# Substitutions in a minibinder against a secondary thiamine-phosphate synthase enzyme

The target was a bacterial secondary thiamine-phosphate synthase enzyme.

Target sequence: MQTWSKTLTVATPGRGTTDISARVQAVVERSGVQQGLCNVFIHHTSASLIVCENADPQVREDLERFMARLIPDGDPILGHVDEGPDDMPSHVRSVLTATTLTFPVSRGRVPLGTWQGIYLWEHRRAGHGRKVTVTVQGETRMAR

Starting binder sequence: SRQWEIIKEAVRDMLEEGLYSEEQAKAAREALEKGPEAMKEFFEKYKKEGGLNDLAELLEFLR

Computed backbone of the complex, before any changes:
Amino acid sequence: MQTWSKTLTVATPGRGTTDISARVQAVVERSGVQQGLCNVFIHHTSASLIVCENADPQVREDLERFMARLIPDGDPILGHVDEGPDDMPSHVRSVLTATTLTFPVSRGRVPLGTWQGIYLWEHRRAGHGRKVTVTVQGETRMAR
Amino acid sequence: SRQWEIIKEAVRDMLEEGLYSEEQAKAAREALEKGPEAMKEFFEKYKKEGGLNDLAELLEFLR
């Protein structure tokens, strides 16, 4: 049983989704774990994690439009305004999505379906450097 | 700048992750040493190559 952990910096250009699948898989591959679990944890309250279809970028565009309609920037129902009009909506979006994701590791990788991607969803308008910790735990050789 | 410091961290992390080919890794290390204009050139040059699908976003962030 081995545990490997790496914290990544993800530079986001602004509100939107960033595909981090290759970076997660790279950590899994470097860990040498062949069978086990991979946990992904984002260290922020205004950005979040999703698994989403990766084939048609319109899917993520529609998700963004839906969220913007659901929790618009500057919504007068929101009382926390000290950090600007997009901050509290970003917290709501993060609460509605995931702070952490856990995946199986099989044959040295996360067995994502053909059309699945792991995305960091930046909810603030400005770009940020976001921190994500990938932790891999399991057996370093194939089960007999 | 703040953006440049963030970019340097991200690129160093990706180098440690093993995401770059040997050619790309050498170019990335040179760009880290030379500064943000060299890094923009690196991102421009390699943004279309497979396996590195976030370089166009990094270029936009650095601009």

All structures and binding effects described here were predicted by computation, and none was measured.

## Aspartate in place of Glu57

In the binder's fourth helix, Glu57 rested against the target's Pro13 and hydrogen-bonded to its Thr18. Substituting aspartate left predicted affinity about the same, and the starting design stayed. The shorter side chain still met Pro13 but lost the hydrogen bond, which suggested that this bond contributed little.

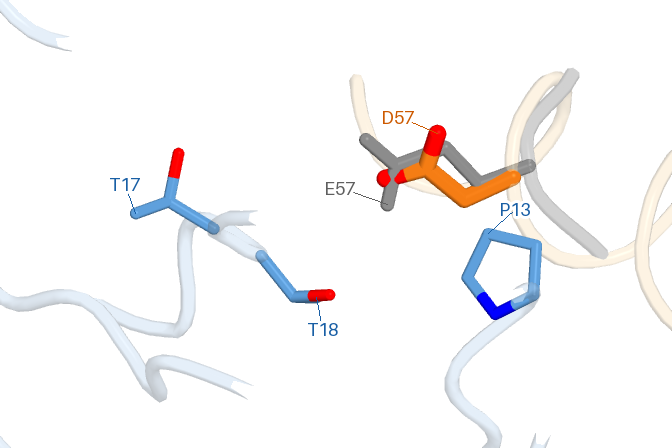
Aspartate in place of Glu57 near the target's Pro13, Thr17 and Thr18, with the old side chain gray, the new one orange and target residues blue. These views use one predicted model apiece and draw its polar contacts as dashes; a bond that most other predictions lack is treated as absent in the text.

## Isoleucine in place of Met14

Met14, in the binder's first helix, lay against the target's Arg23. Isoleucine there made no appreciable difference to predicted binding and was not kept. It touched Arg23 too, so either nonpolar side chain apparently suited that spot. Elsewhere, the binder's Ile6 reached the target's His128, while the binder's Ala10 left the target's Thr9.

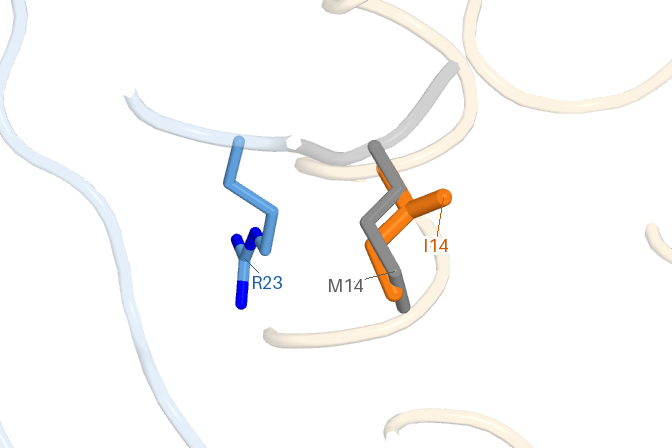
Isoleucine in place of Met14, beside the target's Arg23.

## Glutamate in place of Asp54

Asp54, in the binder's fourth helix, only grazed the target's Arg23. With glutamate, predicted affinity was essentially unchanged, so the starting design remained. The longer side chain lay against Arg23 and formed a salt bridge with it, while the binder's Glu57 shifted its packing from the target's Pro13 to Thr18. An added salt bridge may bring little when both charges are already well served by water.

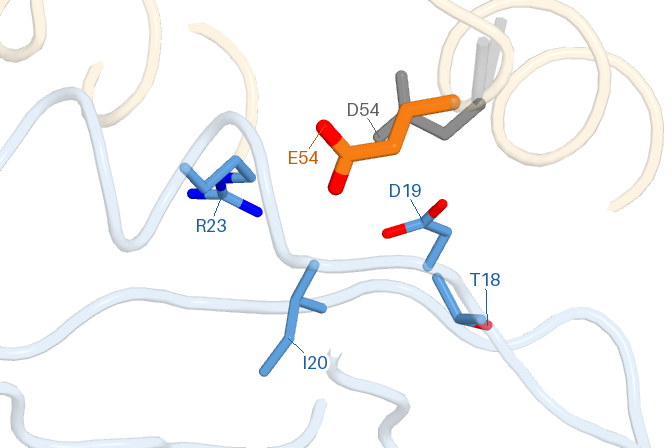
Glutamate in place of Asp54, with the target's Thr18, Asp19, Ile20 and Arg23.

## Methionine in place of Leu58

Leu58, also in the binder's fourth helix, made only glancing contact with the target's Ala11. Methionine was predicted to strengthen binding, and this mutant became the best design so far. Its contact with Ala11 was just as faint, so the contacts did not explain the gain.

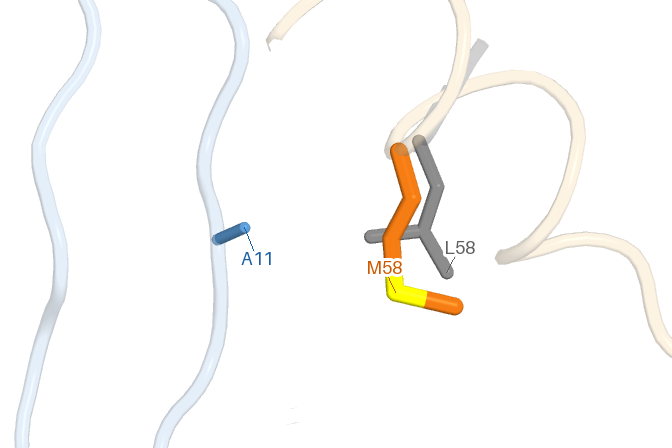
Methionine in place of Leu58, near the target's Ala11.

## Leucine in place of Glu60

Near the end of the same helix, the binder's Glu60 leaned on Pro13 in a target loop. Predicted binding held steady with leucine, which was not carried forward. Leucine also met Pro13, suggesting that the contact relied on the side chain's carbon atoms more than on its charge.

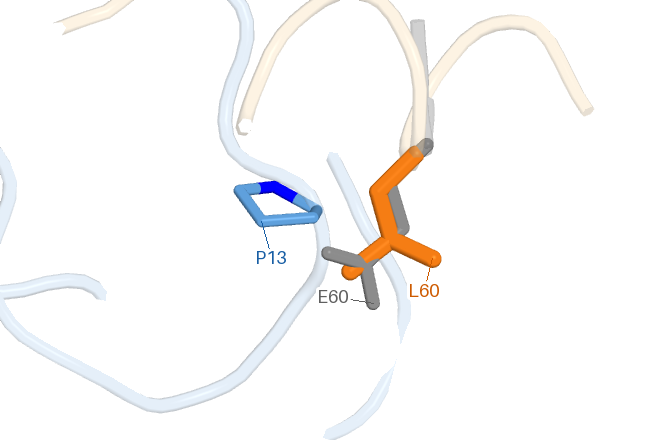
Leucine in place of Glu60, beside the target's Pro13.

## Leucine in place of Ile6

Ile6, in the binder's first helix, nestled against the target's strand residues Ala11 and Gly129. Leucine lowered predicted affinity sharply and was discarded. The mutant could not be placed on the target with confidence. The two amino acids are equal in size but branch at different carbons, so the close fit against these small target residues may have depended on isoleucine's shape.

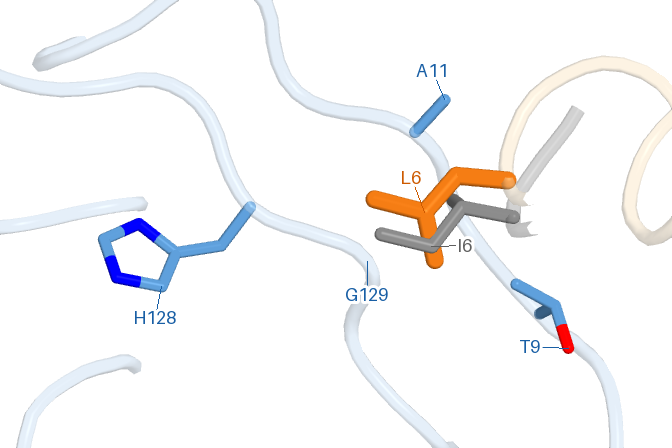
Leucine in place of Ile6, with the target's Thr9, Ala11, His128 and Gly129.

## Glutamine in place of both Glu9 and Glu17

This mutant neutralized two acids in the binder's first helix. Glu9 had touched the target's Thr9 and formed a salt bridge with its Lys131, while Glu17 had lain against the target's Leu8 and Arg23, pairing with the arginine's charge.

Binding was predicted to weaken greatly, and neither substitution was kept. No reliable bound arrangement emerged. Removing both charges while leaving polar side chains may have offered nothing in exchange, but the individual effects could not be separated.

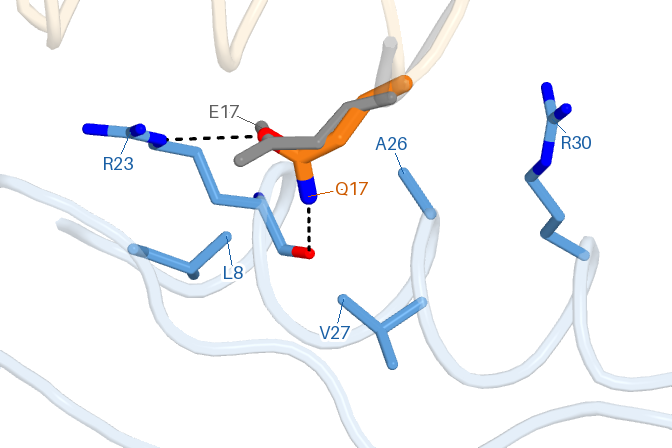
Glutamine in place of Glu17, with the target's Leu8, Arg23, Ala26, Val27 and Arg30.

## Tryptophan in place of Asp13

From the middle of the binder's first helix, Asp13 formed a salt bridge with the target's Lys6 and hydrogen-bonded to both the backbone and side chain of its Thr9. With tryptophan, predicted affinity was far lower, and the mutant was set aside. Its position on the target was uncertain. A bulky ring could not reproduce the carboxylate's interactions and probably crowded the target strand as well.

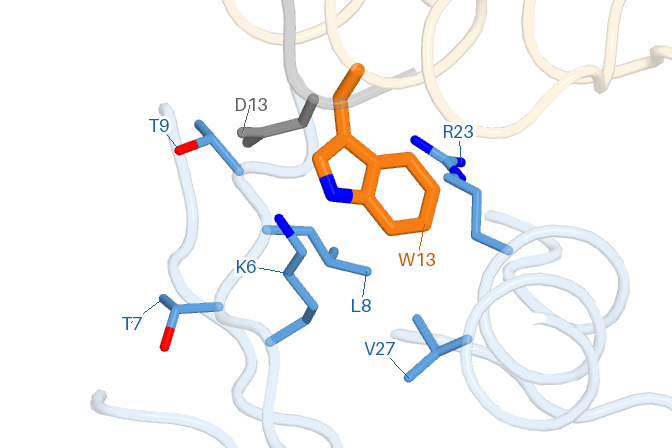
Tryptophan in place of Asp13, with the target's Lys6, Thr7, Leu8, Thr9, Arg23 and Val27.

## Glutamate in place of Arg2 and isoleucine in place of Met14

Arg2, at the start of the binder's first helix, had no lasting contact with the target, and Met14 lay against the target's Arg23. The pair of substitutions was predicted to strengthen binding, and both joined Met58 in the best design so far.

Glu2 also stayed clear of the target, and Ile14 kept the Arg23 contact, so the contacts offered no explanation. Glutamate often stabilizes the start of a helix, and Ile14 alone had been neutral. However, that test preceded Met58, and Glu2 was not tried alone, so the gain belonged to the pair.

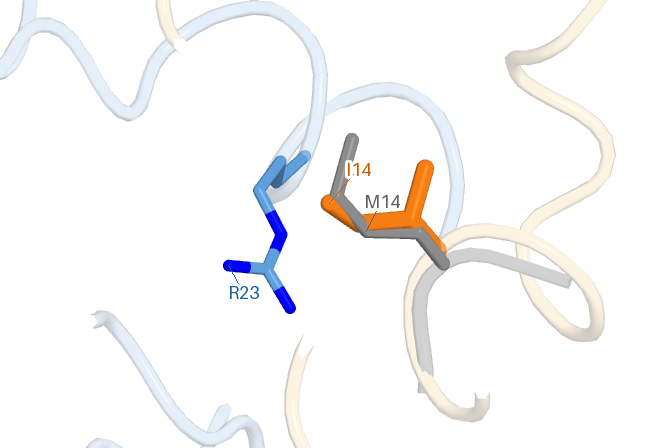
Isoleucine in place of Met14, next to the target's Arg23.

## Glycine in place of Ala10 and lysine in place of Leu19

The binder's Ala10 touched the target's Thr9. Leu19, in the loop after the binder's first helix, covered Ala22, Arg23 and Ala26 on a target helix. Together the substitutions caused a large fall in predicted affinity and were dropped.

The modelled complex was too uncertain to yield contacts. Glycine may have loosened the binder's helix, and lysine would have brought a positive charge to a largely nonpolar patch beside Arg23. Either could have been responsible.

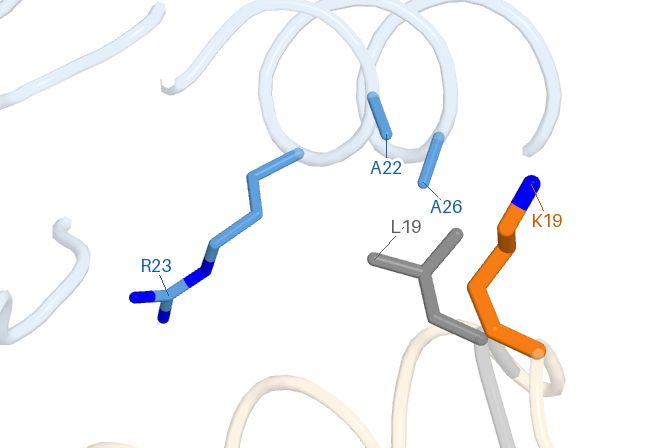
Lysine in place of Leu19, overlaid on the earlier design's bound position, with the target's Ala22, Arg23 and Ala26.

## Isoleucine in place of Glu17

The binder's Glu17 lay against the target's Leu8 and Arg23 and made a salt bridge with the latter. Predicted affinity was higher with isoleucine, and this mutant became the best design so far.

Ile17 gave up the salt bridge but packed among the target's Lys6, Leu8, Arg23, Ala26 and Val27, where a strand runs beside a helix. The binder's Asp13 settled against the target's Lys6 and Leu8, and its Glu16 against Lys6. Meanwhile, the target's Thr9 lost its contact with the binder's Ala10 and its side-chain hydrogen bond to Asp13. Filling this largely hydrophobic hollow was probably worth more than the lost polar interactions.

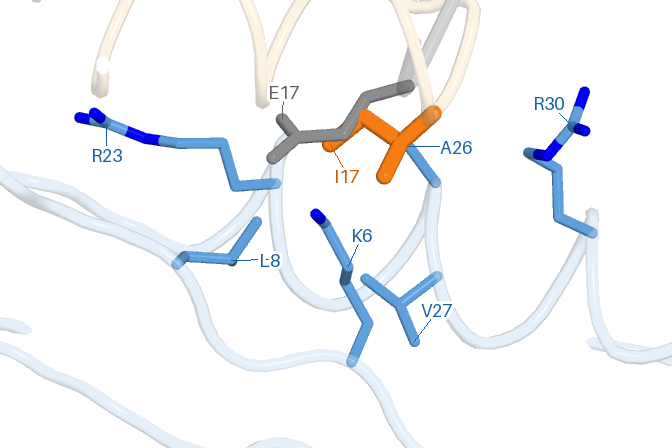
Isoleucine in place of Glu17, among the target's Lys6, Leu8, Arg23, Ala26, Val27 and Arg30.

## Glutamine in place of Glu9 and phenylalanine in place of Glu57

By now the binder's Glu9 hydrogen-bonded to the target's Thr9 and paired with its Lys131. The binder's Glu57 touched the target's Pro13 and Thr18, hydrogen-bonding to the threonine. The double mutant was predicted to bind more weakly and was not kept.

Gln9 retained only packing against Thr9, and Phe57 only against Pro13, although the binder's Asp54 newly touched the target's Asp19. Since losing the Thr18 bond had been tolerated earlier, the missing polar interactions at position 9 were a plausible cause, but phenylalanine's bulk could not be excluded.

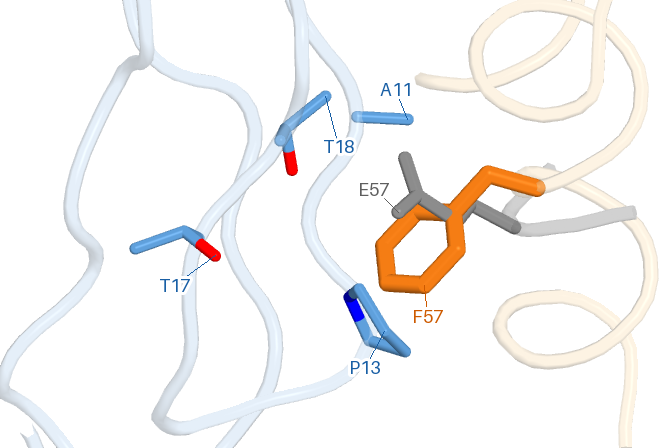
Phenylalanine in place of Glu57, with the target's Ala11, Pro13, Thr17 and Thr18.

## Tyrosine in place of Ile17

The binder's Ile17 occupied the hollow lined by the target's Lys6, Leu8, Arg23, Ala26 and Val27. Tyrosine was predicted to weaken binding, so isoleucine stayed.

The ring reached the target's Arg30 but left Leu8 and Arg23. The binder's Asp13 and Glu16 also stopped packing against the target's Lys6, and its Phe61 left the target's Pro13. Tyrosine was probably too long to sit in the hollow without displacing its neighbors.

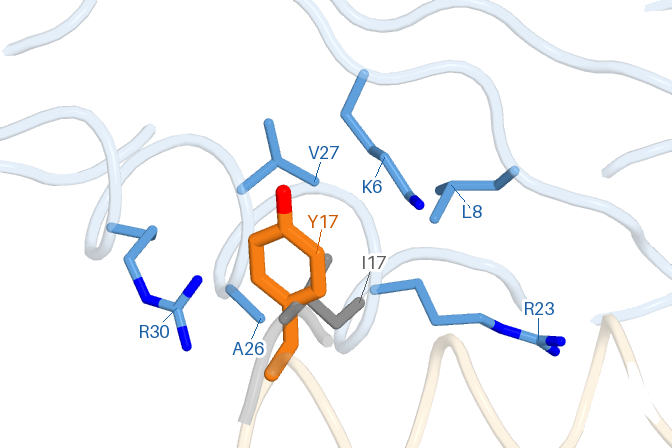
Tyrosine in place of Ile17, with the target's Lys6, Leu8, Arg23, Ala26, Val27 and Arg30.

## Aspartate in place of Glu57, with Ile17 present

In the best design so far, Glu57 lay against the target's Pro13 and Thr18 and hydrogen-bonded to Thr18. Aspartate again left predicted affinity much as it was and was not adopted. It kept only the Pro13 contact, further evidence that reaching Thr18 was optional.

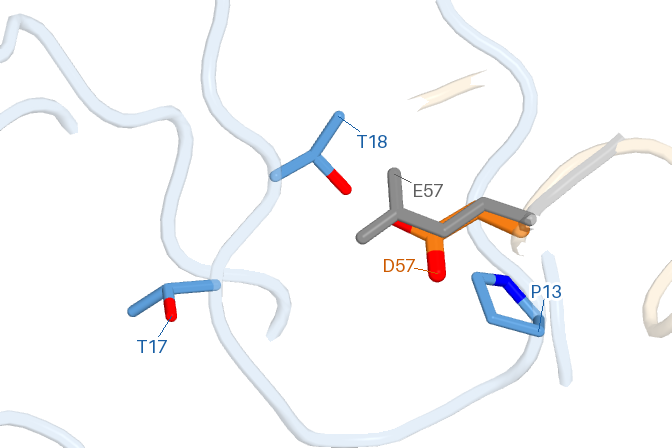
Aspartate in place of Glu57, near the target's Pro13, Thr17 and Thr18.

## Glutamate in place of Leu19 and proline in place of Glu57

The binder's Leu19 covered the target's Ala22, Arg23 and Ala26, while its Glu57 met the target's Pro13 and Thr18. Predicted affinity dropped steeply with these substitutions, and both were discarded.

Glu19 touched the alanines but lost Arg23, despite carrying the opposite charge, and Pro57 touched only Pro13. A carboxylate likely suited the alanine surface poorly, while proline, which lacks a backbone amide hydrogen, may have disturbed the binder's fourth helix. Their shares of the loss were unresolved.

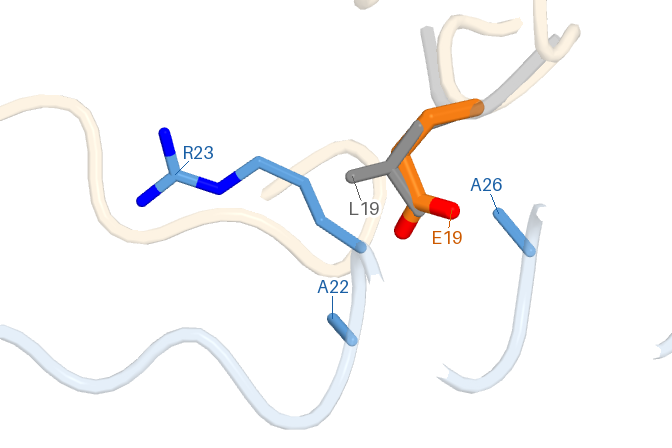
Glutamate in place of Leu19, with the target's Ala22, Arg23 and Ala26.

## Tryptophan in place of Glu60

The binder's Glu60 rested on the target's Pro13. Tryptophan gave lower predicted affinity and was not retained. It found no stable contact with the target, and the binder's Glu57 no longer packed against the target's Thr18. Because leucine had been tolerated here, the ring's size or shape was a likelier problem than the lost charge.

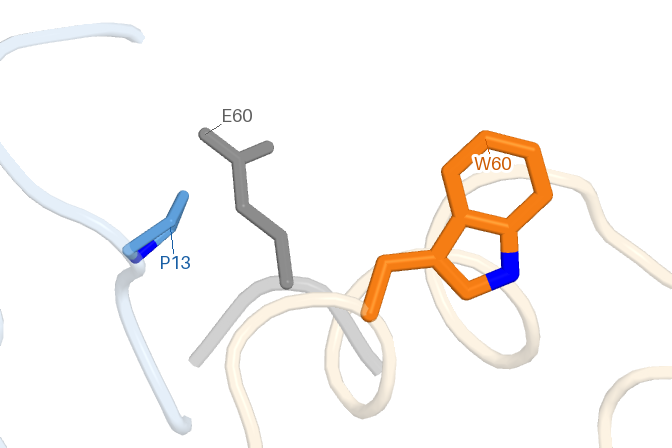
Tryptophan in place of Glu60, near the target's Pro13.

## Lysine in place of Arg63

Arg63, the binder's C-terminal residue, made no persistent contact with the target. Lysine had no clear effect on predicted binding, and arginine stayed. The new side chain was equally detached, as might be expected when one positive residue replaces another outside the interface.

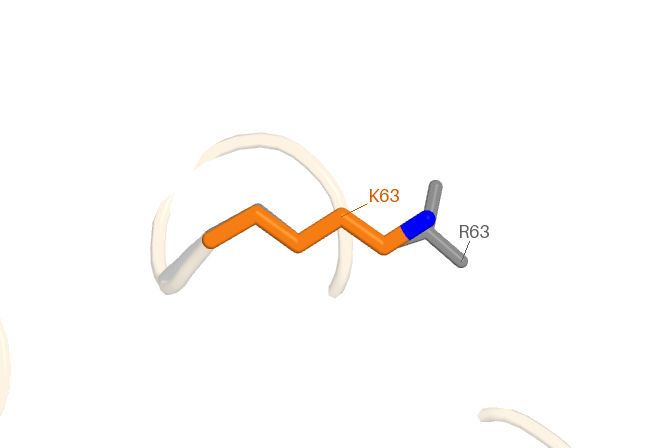
Lysine in place of Arg63, with no target residue close enough to be drawn.

## Glutamate in place of Asp54 and aspartate in place of Glu57

In the best design so far, Asp54 formed a salt bridge with the target's Arg23, and Glu57 contacted the target's Pro13 and Thr18. Swapping the two acids left predicted affinity about level, and the swap was not kept.

Glu54 preserved the salt bridge and touched Thr18, while Asp57 held only Pro13. The binder's Asp13 also ceased packing against the target's Lys6. As in the single mutants, this side of the fourth helix seemed to accept either length of acid.

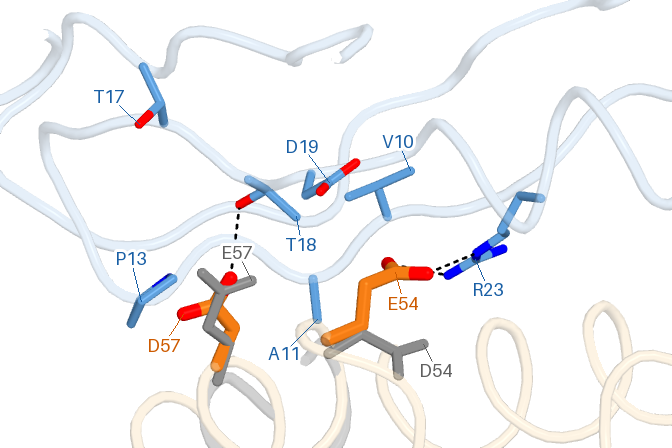
Glutamate in place of Asp54 and aspartate in place of Glu57, with the target's Ala11, Pro13, Thr18, Asp19 and Arg23 among the residues shown.

## Lysine in place of Glu16 and threonine in place of Leu19

The binder's Glu16 packed against the target's Lys6, formed a salt bridge with it, and hydrogen-bonded through its backbone to the target's Arg30. The binder's Leu19 spanned the target's Ala22, Arg23 and Ala26. This mutant was predicted to bind much more weakly and was set aside.

Lys16 merely brushed Arg30, and Thr19 reached only Ala26. The binder's Asp13, Ile17 and Phe61 lost packing against the target's Lys6, Arg23 and His128, respectively. New contacts, from the binder's Ile6 to His128, Asp13 to Thr9 and Leu52 to Ala22, evidently did not compensate. Charge repulsion at position 16 and poorer coverage at position 19 could both have contributed.

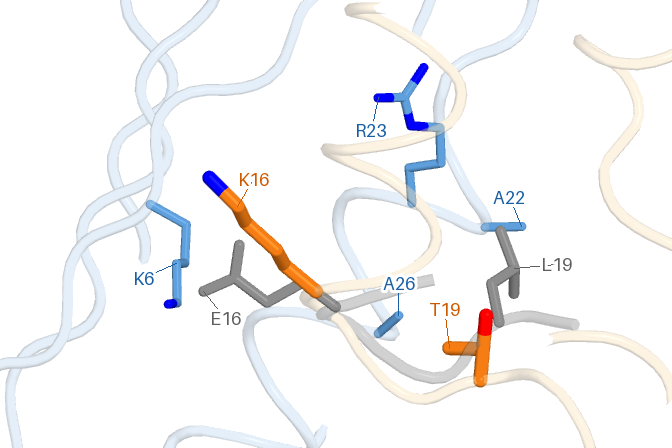
Lysine in place of Glu16 and threonine in place of Leu19, with the target's Lys6, Ala22, Arg23 and Ala26.

## The resulting design

The best design overall carried glutamate in place of Arg2, isoleucine in place of both Met14 and Glu17, and methionine in place of Leu58. Its predicted affinity was far higher than that of the starting design, and its interface was modelled with confidence.

Final binder sequence: SEQWEIIKEAVRDILEIGLYSEEQAKAAREALEKGPEAMKEFFEKYKKEGGLNDLAEMLEFLR

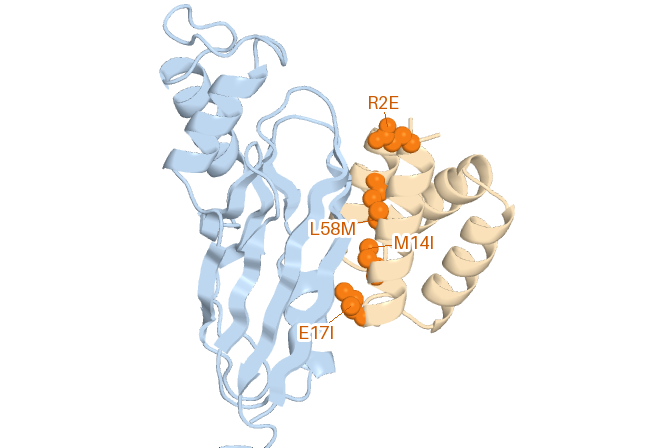
The whole final complex, with the target pale blue, the binder pale orange and the side chains that differ from the start as orange spheres.

## What this target wants from a binder

The predictions favored a first helix with closely fitting aliphatic side chains: isoleucine at binder position 6 against the target's Ala11 and Gly129, and at position 17 in the hollow around the target's Leu8, Ala26 and Val27. They also favored keeping the binder's Leu19 over the target's Ala22, Arg23 and Ala26, although it was only ever changed alongside another residue.

Acids were favored opposite the target's lysines. The binder's Asp13 engaged the target's Lys6 and Thr9 backbone, with Glu16 also at Lys6 and Glu9 at Lys131. The evidence for those two glutamates came only from double mutants.

The fourth helix was more forgiving, accepting either acid at binder positions 54 and 57 and leucine at 60. Its Phe61 lay against the target's Ala11, Pro13, Gly127 and His128 but was never varied. Met58, and Glu2 paired with Ile14, were favored for reasons the contacts did not reveal.

The predictions argued against leucine at binder position 6 and large aromatic rings at 13, 17 and 60. Less directly, they disfavored polar residues at 19, a positive charge at 16, and glycine or proline within the contacting helices.